# Mutating an antibody Fv against a NifU family protein

The covered surface of the target, a NifU family protein from Eubacteriales, runs across several strands and onto a lysine-bearing loop, mixing hydrophobic side chains with charged ones. All structures and outcomes here come from computation, and no affinity is measured.

Target: MTDKVSAVIERIRPLLQKEGKDLRLVDVNDQGIVLVRLEGDCKKCPVSAATLKLVVENLLTKEIEGINKVIGI

Starting Fv: VH: QVHLVQSGAEVKEPGSSVTVSCKASGGTFGNGFVSWVRQAPGQGLEWMGGIFPLDGFTTSAQRFQGRVTFTADESTTTVYMDLSSLRSDDTAVYYCARAPDDDDDDGSYVYSLYFESWGQGTLVTVSS VL: EIVMTQSPATLSLSSGERATLSCRASRSVSDLLAWYQQKPGQAPRLLIYDASNRATGFSARFAGSGSGTEFTLTISSLQSEDSAIYYCQQYKYFQPLTFGQGTKVEIK

Predicted starting complex, target first:
């Protein structure tokens, strides 16, 4: 599961890096919760929350069975 | 303001286990990360791990893996730390510490990991 | 693991002096750095978060600064109630979160 999550994360990173942002996988547990770090100019602004929900979580849950939620730190 | 109240001091034999509780009062339980941090007599602070209480996501520092378990009971607004196979160098004050809940009003998605609230501490003494 | 190194180990100053406490990270932690004050027999108390934001209940005499690997806590006019051990903590790297070993501030 972690390998599949890492692969999807790596596909997202170039798009974020073009905007001065980045994404790092921190952990994945057996309950399908993915822990990530969003990095860049606006670490705790509403754009960061929207990125986690609308981009990262949607893509992970769509492509990987058993992934249920993404948490940013 | 959330207030964290811990269970009382314990005296334990080597090889036994201890459970320390940490109850949130004066506020909602929330999903702010709850850490456990210990401090041996005259020593600094050592992070042990913790739990996102509503999600149930747990993690522990490598040196405690296999010996420590974190759980949460939403109905009583309490988190628990269970430490097994106690030895004399586990003698310490054990603190629970709570990070802020997310500050985004549209969901609990982005969390900080500094500790805005601390329990009063629980002394666990492991006899030698 | 990210090692947080504090200096000096002990800082002995007179009332009214400026105290400067240093915290160095073994790797960049960006601005994800907190400071805590711990008085004898008490739990730690959050003082600074995100390197420079002062927690509720602390005087403007306390100021945090720095980013990356170098951080400073300054107490601009030291008072007797500021006698405590001060810890820095990084939260960029979660496994594990790490604290510095502490700087004890005492009044001569």
């Amino acid at each position: 599961m972690t390998d599949k999550v890492s692969a999807v994360i790596e596909r997202i990173r170039p798009l974020l890096q073009k905007e001065g942002k980045d994404l790092r996988l921190v952990d994945v547990n057996d309950q399908g919760i993915v822990l990530v770090r969003l990095e860049g100019d606006c670490k705790k602004c509403p754009v960061s929350a929207a990125t986690l929900k609308l981009v990262v979580e949607n893509l992970l849950t769509k492509e990987i069975e058993g992934i249920n939620k993404v948490i940013g730190i | 303001q959330v207030h964290l109240v811990q269970s009382g001091a314990e005296v334990k034999e080597p090889g036994s286990s201890v459970t320390v509780s940490c109850k949130a009062s004066g506020g909602t339980f929330g999903n702010g990360f709850v850490s456990w941090v210990r401090q041996a007599p005259g020593q600094g602070l050592e992070w042990m791990g913790g739990i996102f209480p509503l999600d149930g996501f747990t993690t522990s520092a490598q040196r405690f893996q296999g010996r420590v378990t974190f759980t949460a009971d939403e109905s009583t607004t309490t988190v628990y730390m269970d430490l097994s196979s106690l030895r004399s160098d586990d003698t310490a004050v054990y603190y629970c510490a709570r990070a802020p809940d997310d500050d985004d009003d549209d969901g609990s998605y982005v969390y900080s990991l500094y500790f805005e609230s601390w329990g009063q501490g629980t002394l666990v003494t492991v006899s030698s | 693991e990210i090692v947080m190194t504090q200096s000096p180990a002990t800082l002995s100053l007179s009332s009214g002096e400026r105290a400067t406490l240093s915290c160095r990270a073994s790797r960049s932690v960006s601005d994800l750095l907190a400071w805590y004050q711990q008085k004898p027999g008490q739990a730690p108390r959050l003082l600074i978060y995100d390197a420079s934001n002062r927690a509720t209940g602390f005087s403007a005499r306390f100021a945090g600064s720095g980013s990356g690997t170098e951080f400073t806590l300054t107490i601009s006019s030291l008072q007797s109630e500021d006698s405590a051990i001060y810890y820095c903590q990084q939260y960029k790297y979660f496994q594990p979160l790490t604290f510095g070993q502490g700087t004890k501030v005492e009044i001569k």

H: and L: mark the binder's heavy and light chains, and unprefixed residues belong to the target. Numbering is sequential along each chain, not an antibody scheme. Each candidate is built on, and compared with, the incumbent, the best design so far.

## Candidate 1: L:L32D

L:Leu32, in CDR-L1, only grazes Arg37. After L:L32D, the binder is predicted to hold the target more tightly than the starting design does, and the mutation is kept.

The aspartate forms salt bridges with Arg37 and Lys43, and H:Ser112 gains a hydrogen bond to Lys43. A carboxylate probably suits this basic pair better than a hydrocarbon does.

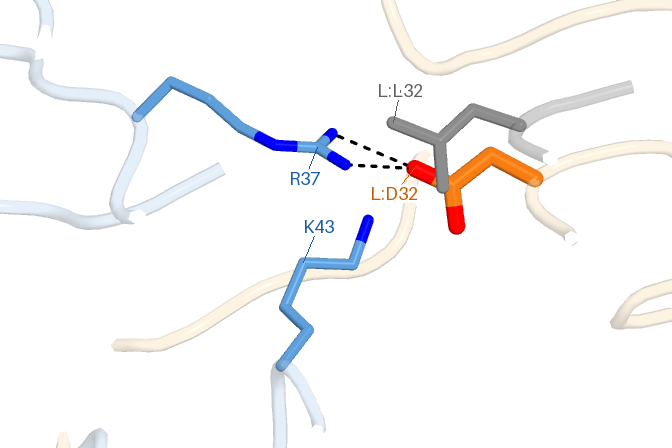
L:L32D beside Arg37 and Lys43, with the old side chain gray, the new one orange and target residues blue. Dashes in these pictures mark polar contacts in a single prediction; the discussion ignores those that don't recur across predictions.

## Candidate 2: H:Y109E

H:Tyr109, in CDR-H3, packs against Lys69 and Ile71 and makes a backbone hydrogen bond with Gly72. With H:Y109E in place, predicted binding rises, giving a new incumbent.

Glutamate keeps the backbone bond and the Lys69 packing, and adds a salt bridge to that lysine. The charge pair apparently outweighs the lost Ile71 contact.

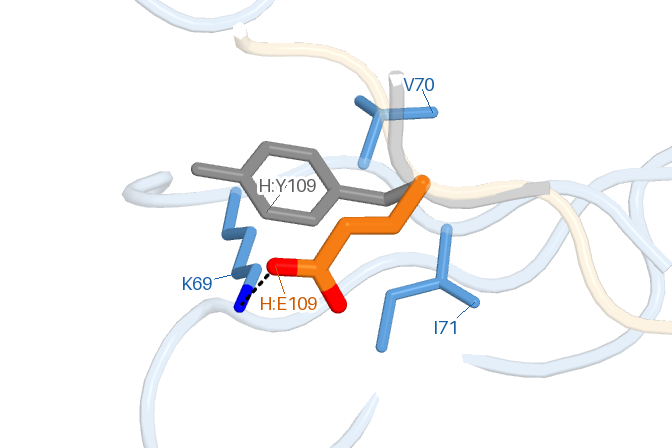
H:Y109E with Lys69, Val70 and Ile71.

## Candidate 3: H:G107R + H:Y111G

In CDR-H3, H:Gly107 brushes Lys53, while H:Tyr111 packs on Ile71 and bonds backbone to backbone with Gly72. The computed effect of this pair is highly unfavorable for binding, and it is dropped.

No reliable pose emerges. Swapping a ring for flexible glycine could loosen the loop, and arginine could repel Lys53, but the two cannot be separated.

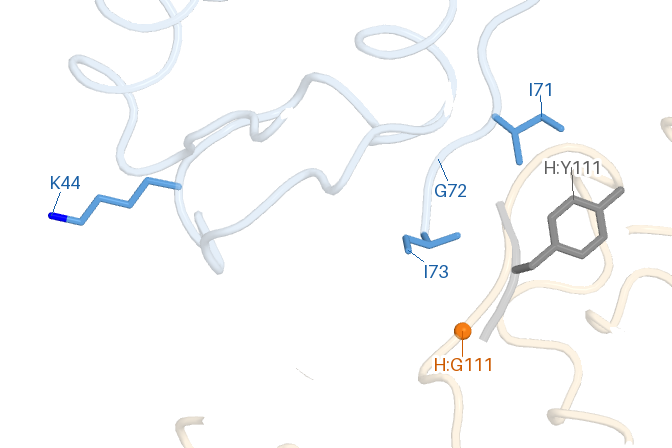
H:Y111G with Lys44, Ile71, Gly72 and Ile73.

## Candidate 4: H:D55E

H:Asp55, in CDR-H2, rests against Ile33 and Lys69, forming a salt bridge with the latter. Introducing H:D55E is expected to lower binding sharply, so the incumbent stays.

The bridge survives, but packing moves from Lys69 to Ile71, and H:Phe52 loses Leu35. These changes do not readily explain so large a drop.

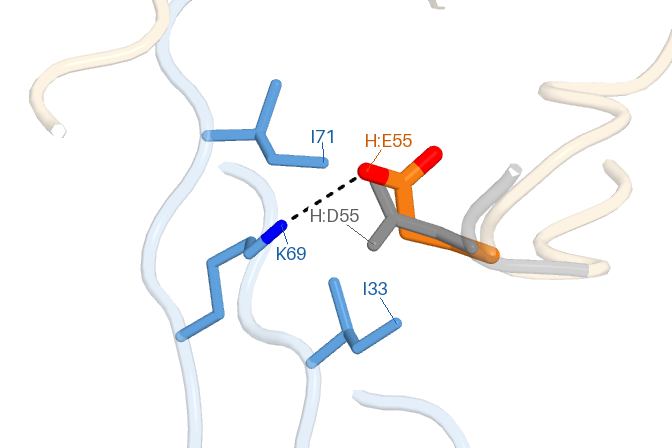
H:D55E with Ile33, Lys69 and Ile71.

## Candidate 5: H:D55Q

The same aspartate, with its Ile33 and Lys69 contacts, becomes a neutral amide. After H:D55Q, the modelled hold is far looser than the incumbent's, and the candidate is discarded.

Glutamine packs only on Ile71. H:Phe57 gains Val28 and H:Ser108 bonds to the Ala49 backbone, but H:Ser112 releases Lys43. Since glutamate also fares badly, lost charge is unlikely to be the whole explanation.

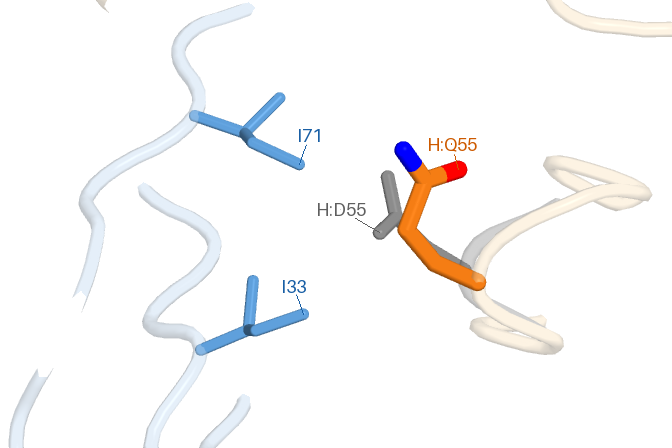
H:D55Q with Ile33 and Ile71, the old binder laid onto the new pose.

## Candidate 6: H:T59I + H:S112K

H:Thr59, in CDR-H2, hardly reaches Asp27, and H:Ser112, in CDR-H3, hydrogen-bonds to Lys43. With both mutations in place, predicted binding falls, and neither is kept.

The pose shifts, and H:Asp55 loses its packing. The isoleucine only skims Leu35 and Ile73, while the new lysine finds no stable partner. Repulsion from Lys43 is plausible, though this pair cannot establish it.

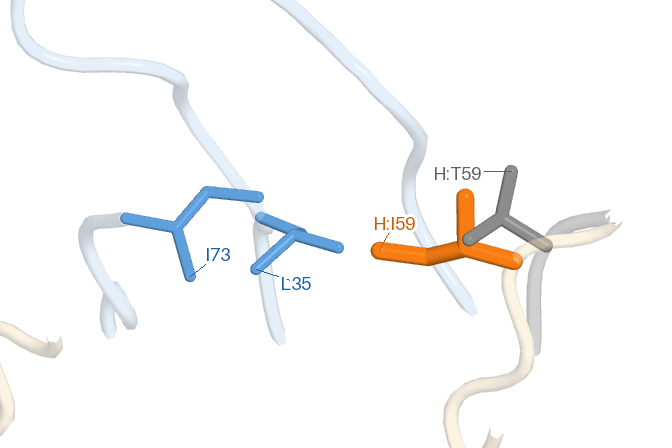
H:T59I with Leu35 and Ile73, the old binder laid onto the new pose.

## Candidate 7: H:V110I + L:K92Y

H:Val110, in CDR-H3, packs on Lys43 and Lys44. L:Lys92, in CDR-L3, makes a backbone hydrogen bond to Arg24. The computed effect is favorable for binding, and both mutations carry forward.

The isoleucine contacts Lys43, Ser48, Ala49, Leu52 and Gly72. The tyrosine keeps the Arg24 bond, lies against Arg37 and Glu39, and hydrogen-bonds to Glu39. Fuller packing and one less positive charge near the arginines may both contribute.

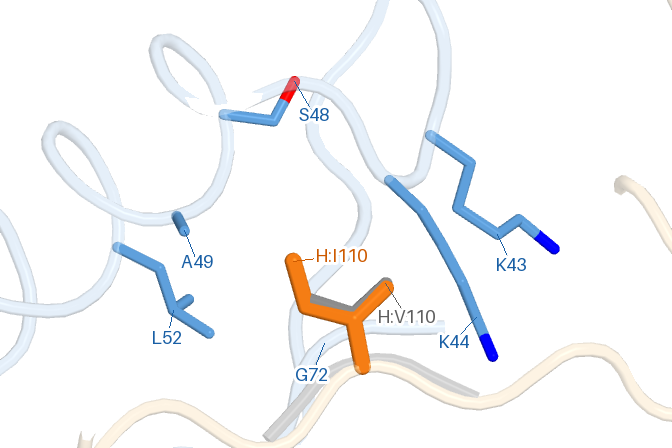
H:V110I with Lys43, Lys44, Ser48, Ala49, Leu52 and Gly72.

## Candidate 8: H:S108I + L:Q95W

H:Ser108, in CDR-H3, touches Ala49, and L:Gln95, in CDR-L3, hydrogen-bonds to Asp27. Introducing the pair is expected to raise binding, and it joins the incumbent.

The isoleucine lies along helical Leu52, Lys53 and Glu57. Tryptophan preserves the Asp27 bond while packing on Ile73. H:Ile110 gains Lys44, although L:Phe94 loses Leu35. Extra buried nonpolar surface is the likely benefit, with each mutation's share unknown.

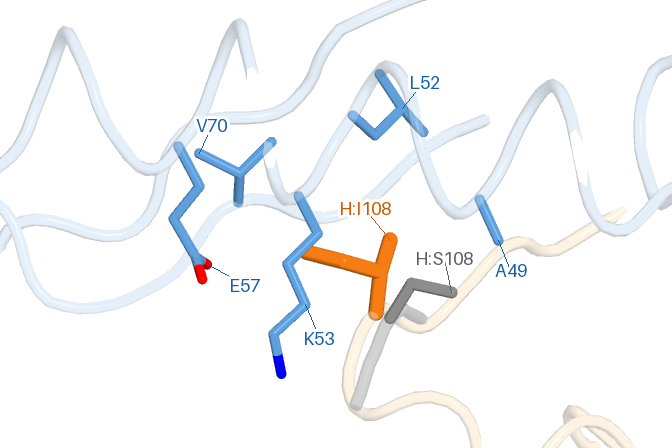
H:S108I with Ala49, Leu52, Lys53, Glu57 and Val70.

## Candidate 9: L:Y92Q + L:W95Y

L:Tyr92 engages Arg24, Arg37 and Glu39, while L:Trp95 engages Asp27 and Ile73. After these mutations, the binder is predicted to hold more loosely than the incumbent, which remains.

Glutamine hydrogen-bonds to Arg37 and keeps the Arg24 bond, but gives up Glu39 and the ring packing. The new tyrosine retains the Asp27 bond and packs on Val26 and Asp27 instead of Ile73. Either loss could matter.

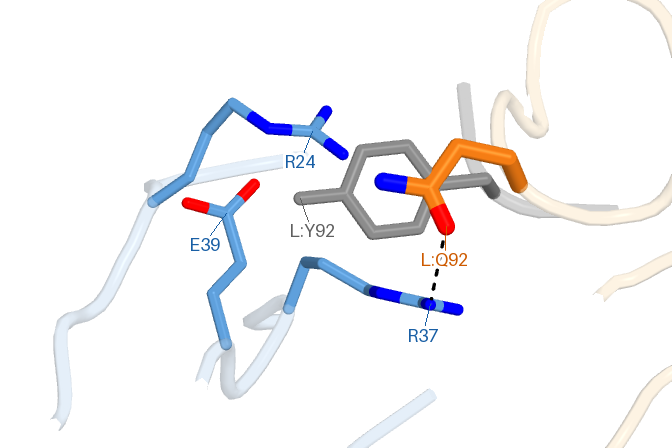
L:Y92Q with Arg24, Arg37 and Glu39.

## Candidate 10: H:G107K + L:Y92Q

H:Gly107 sits at the edge of Lys53, and L:Tyr92 covers Arg37 and Glu39. With both replaced, modelled binding falls, and the pair is set aside.

The lysine makes a backbone hydrogen bond to Lys53, and glutamine again bonds to Arg37 without packing. H:Ile110 loses Lys44, and H:Tyr111 its backbone bond to Lys43. Two setbacks sharing L:Y92Q suggest that the ring matters, though neither isolates it.

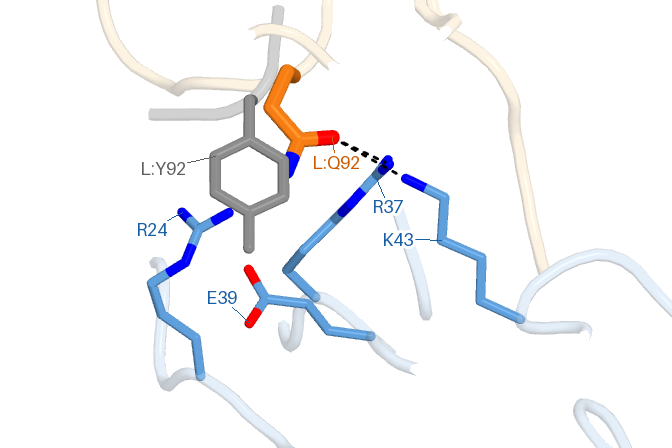
L:Y92Q with Arg24, Arg37, Glu39 and Lys43.

## Candidate 11: H:I110K

H:Ile110 nestles among Lys43, Lys44, Ala49, Leu52 and Gly72. The computed effect of H:I110K is strongly unfavorable for binding, so isoleucine stays.

The lysine makes only a glancing contact with Gly72. H:Tyr111, H:Ser112 and L:Asp32 all lose their bonds to Lys43. A positive charge in this partly hydrophobic, lysine-flanked site probably disrupts the surrounding network.

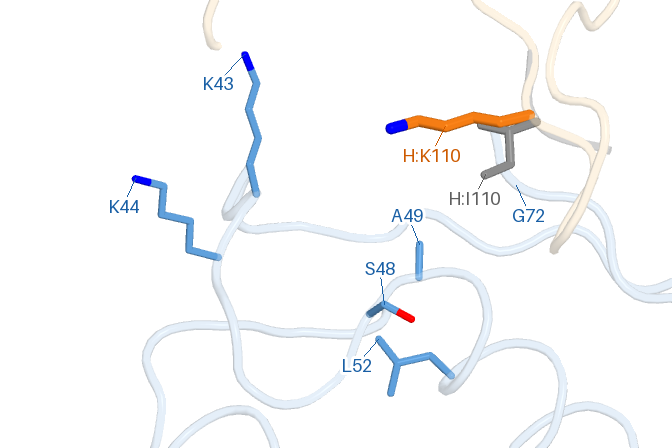
H:I110K with Lys43, Lys44, Ser48, Ala49, Leu52 and Gly72.

## Candidate 12: H:D101P

H:Asp101, in CDR-H3, has no lasting contact with the target. Introducing H:D101P is expected to lower binding greatly, and it is not retained.

Proline makes no stable contact either, yet H:Ile110 loses Lys43 and Lys44, and H:Phe52 moves from Leu35 to Ile71. The effect seems indirect, perhaps because proline constrains the backbone and reshapes the loop.

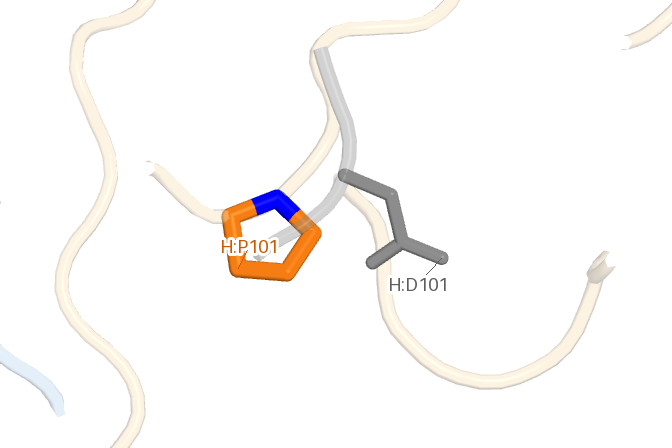
H:D101P, with no target residue near enough to draw.

## Candidate 13: H:F57L + L:W95R

H:Phe57, in CDR-H2, spans Asp27, Asn29, Ile33 and Leu35. L:Trp95 bonds to Asp27 and packs on Ile73. After this pair, the predicted hold is much looser, leaving the incumbent unchanged.

Leucine keeps the phenylalanine's contacts except Asp27. Arginine merely brushes Val26, forming no salt bridge with Asp27. Removing both rings from around that aspartate is a plausible cause.

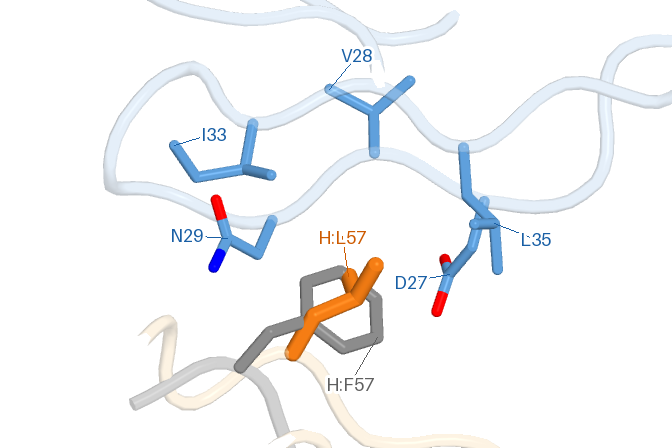
H:F57L with Asp27, Val28, Asn29, Ile33 and Leu35.

## Candidate 14: H:F57I + L:F94Y

H:Phe57 covers the strand patch around Ile33, and L:Phe94, in CDR-L3, packs on Val26 and Ile73. With these mutations in place, computed binding falls steeply, and both are dropped.

The pose moves. Isoleucine meets Ile33, Asn68 and Lys69, tyrosine meets Leu35, Ile71 and Ile73, and H:Asp55 loses its packing. Either the branched side chain or the added hydroxyl might disturb the fit.

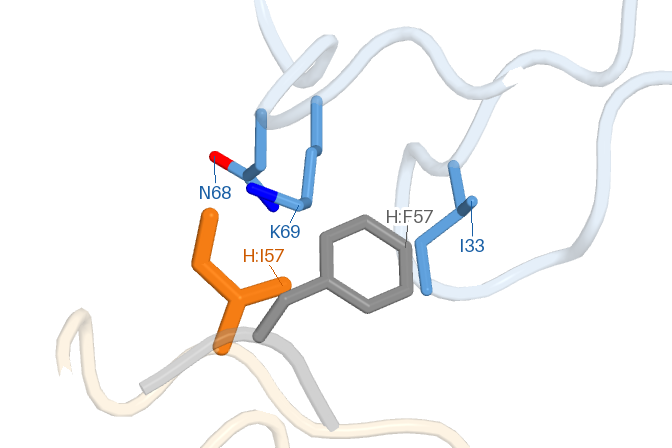
H:F57I with Ile33, Asn68 and Lys69, the old binder laid onto the new pose.

## Candidate 15: H:D55W

H:Asp55 still packs on Ile33 and pairs with Lys69. The predicted effect of H:D55W is roughly neutral for binding, so the incumbent stands.

Tryptophan packs on Lys69 and Ile71 without a salt bridge. H:Tyr111 gains Ile73, while H:Phe52 loses Leu35. The broad ring may compensate for aspartate's contacts in a way that flexible glutamate and glutamine cannot.

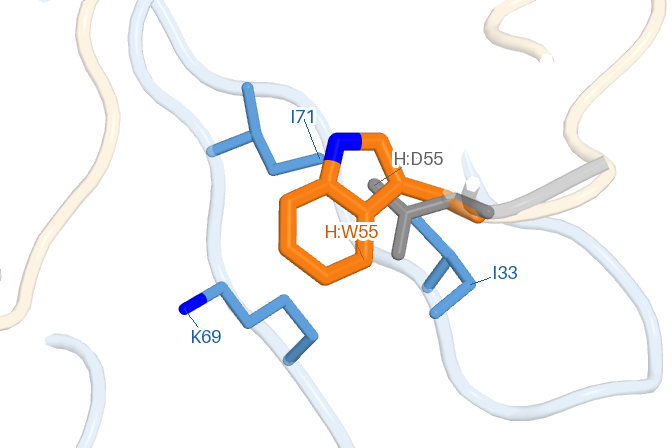
H:D55W with Ile33, Lys69 and Ile71.

## Candidate 16: H:F57M

H:Phe57 lies over Asp27, Asn29, Ile33 and Leu35. Introducing H:F57M is expected to lower binding, and phenylalanine is retained.

Methionine keeps all those contacts and adds Val28, but H:Ile110 loses Lys43, Leu52 and Gly72. A rigid ring may seat the binder better, consistent with the leucine and isoleucine candidates.

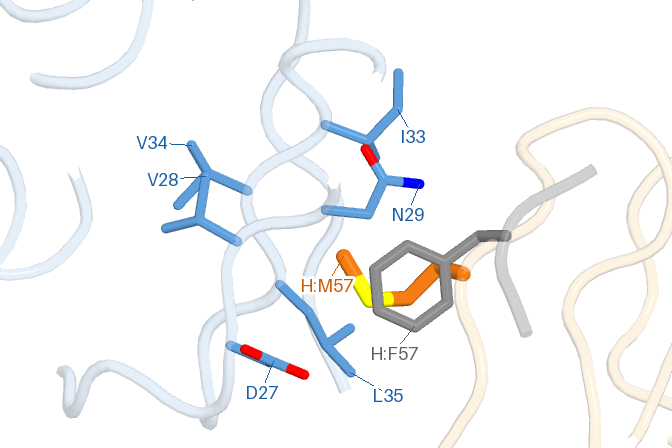
H:F57M with Asp27, Val28, Asn29, Ile33, Val34 and Leu35.

## The final design

Candidate 8 is the overall best, carrying H:S108I + H:Y109E + H:V110I + L:L32D + L:K92Y + L:Q95W. Its interface is confidently modelled, and its predicted binding is far better than the starting design's.

Final Fv: VH: QVHLVQSGAEVKEPGSSVTVSCKASGGTFGNGFVSWVRQAPGQGLEWMGGIFPLDGFTTSAQRFQGRVTFTADESTTTVYMDLSSLRSDDTAVYYCARAPDDDDDDGIEIYSLYFESWGQGTLVTVSS VL: EIVMTQSPATLSLSSGERATLSCRASRSVSDDLAWYQQKPGQAPRLLIYDASNRATGFSARFAGSGSGTEFTLTISSLQSEDSAIYYCQQYYYFWPLTFGQGTKVEIK

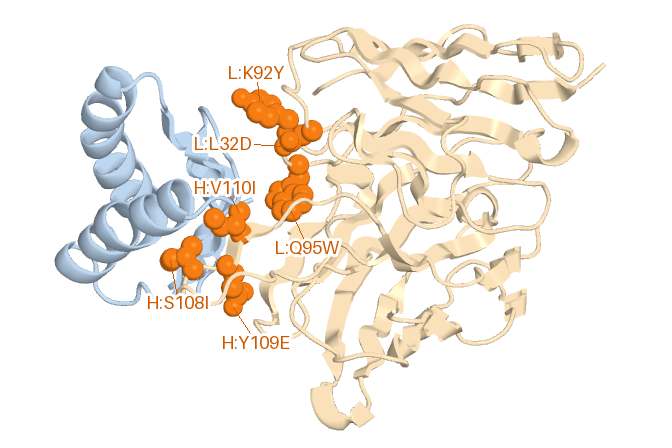
The whole final complex, target pale blue and binder pale orange, with side chains that differ from the start as orange spheres.

## What this target wants

The predictions favor acids at L:32, between Arg37 and Lys43, and at H:109, beside Lys69. Each improves the design on its own. At H:55, aspartate or tryptophan serves, whereas glutamate and glutamine do poorly.

They also favor isoleucines at H:108 and H:110 against the helix, tyrosine at L:92 over Arg37 and Glu39, and tryptophan at L:95 between Asp27 and Ile73, although these gains come in pairs. H:Phe57 is preferred over the Ile33 and Leu35 patch, with H:Phe52 and L:Phe94 completing the strand packing. The backbones of H:109 and H:111 bond to Gly72, and H:Ser112 holds Lys43.

The predictions argue against lysine at H:110, proline at H:101 and replacing the ring at H:57. More broadly, every candidate that introduces lysine or arginine is predicted to bind worse, though only H:I110K tests such a change alone.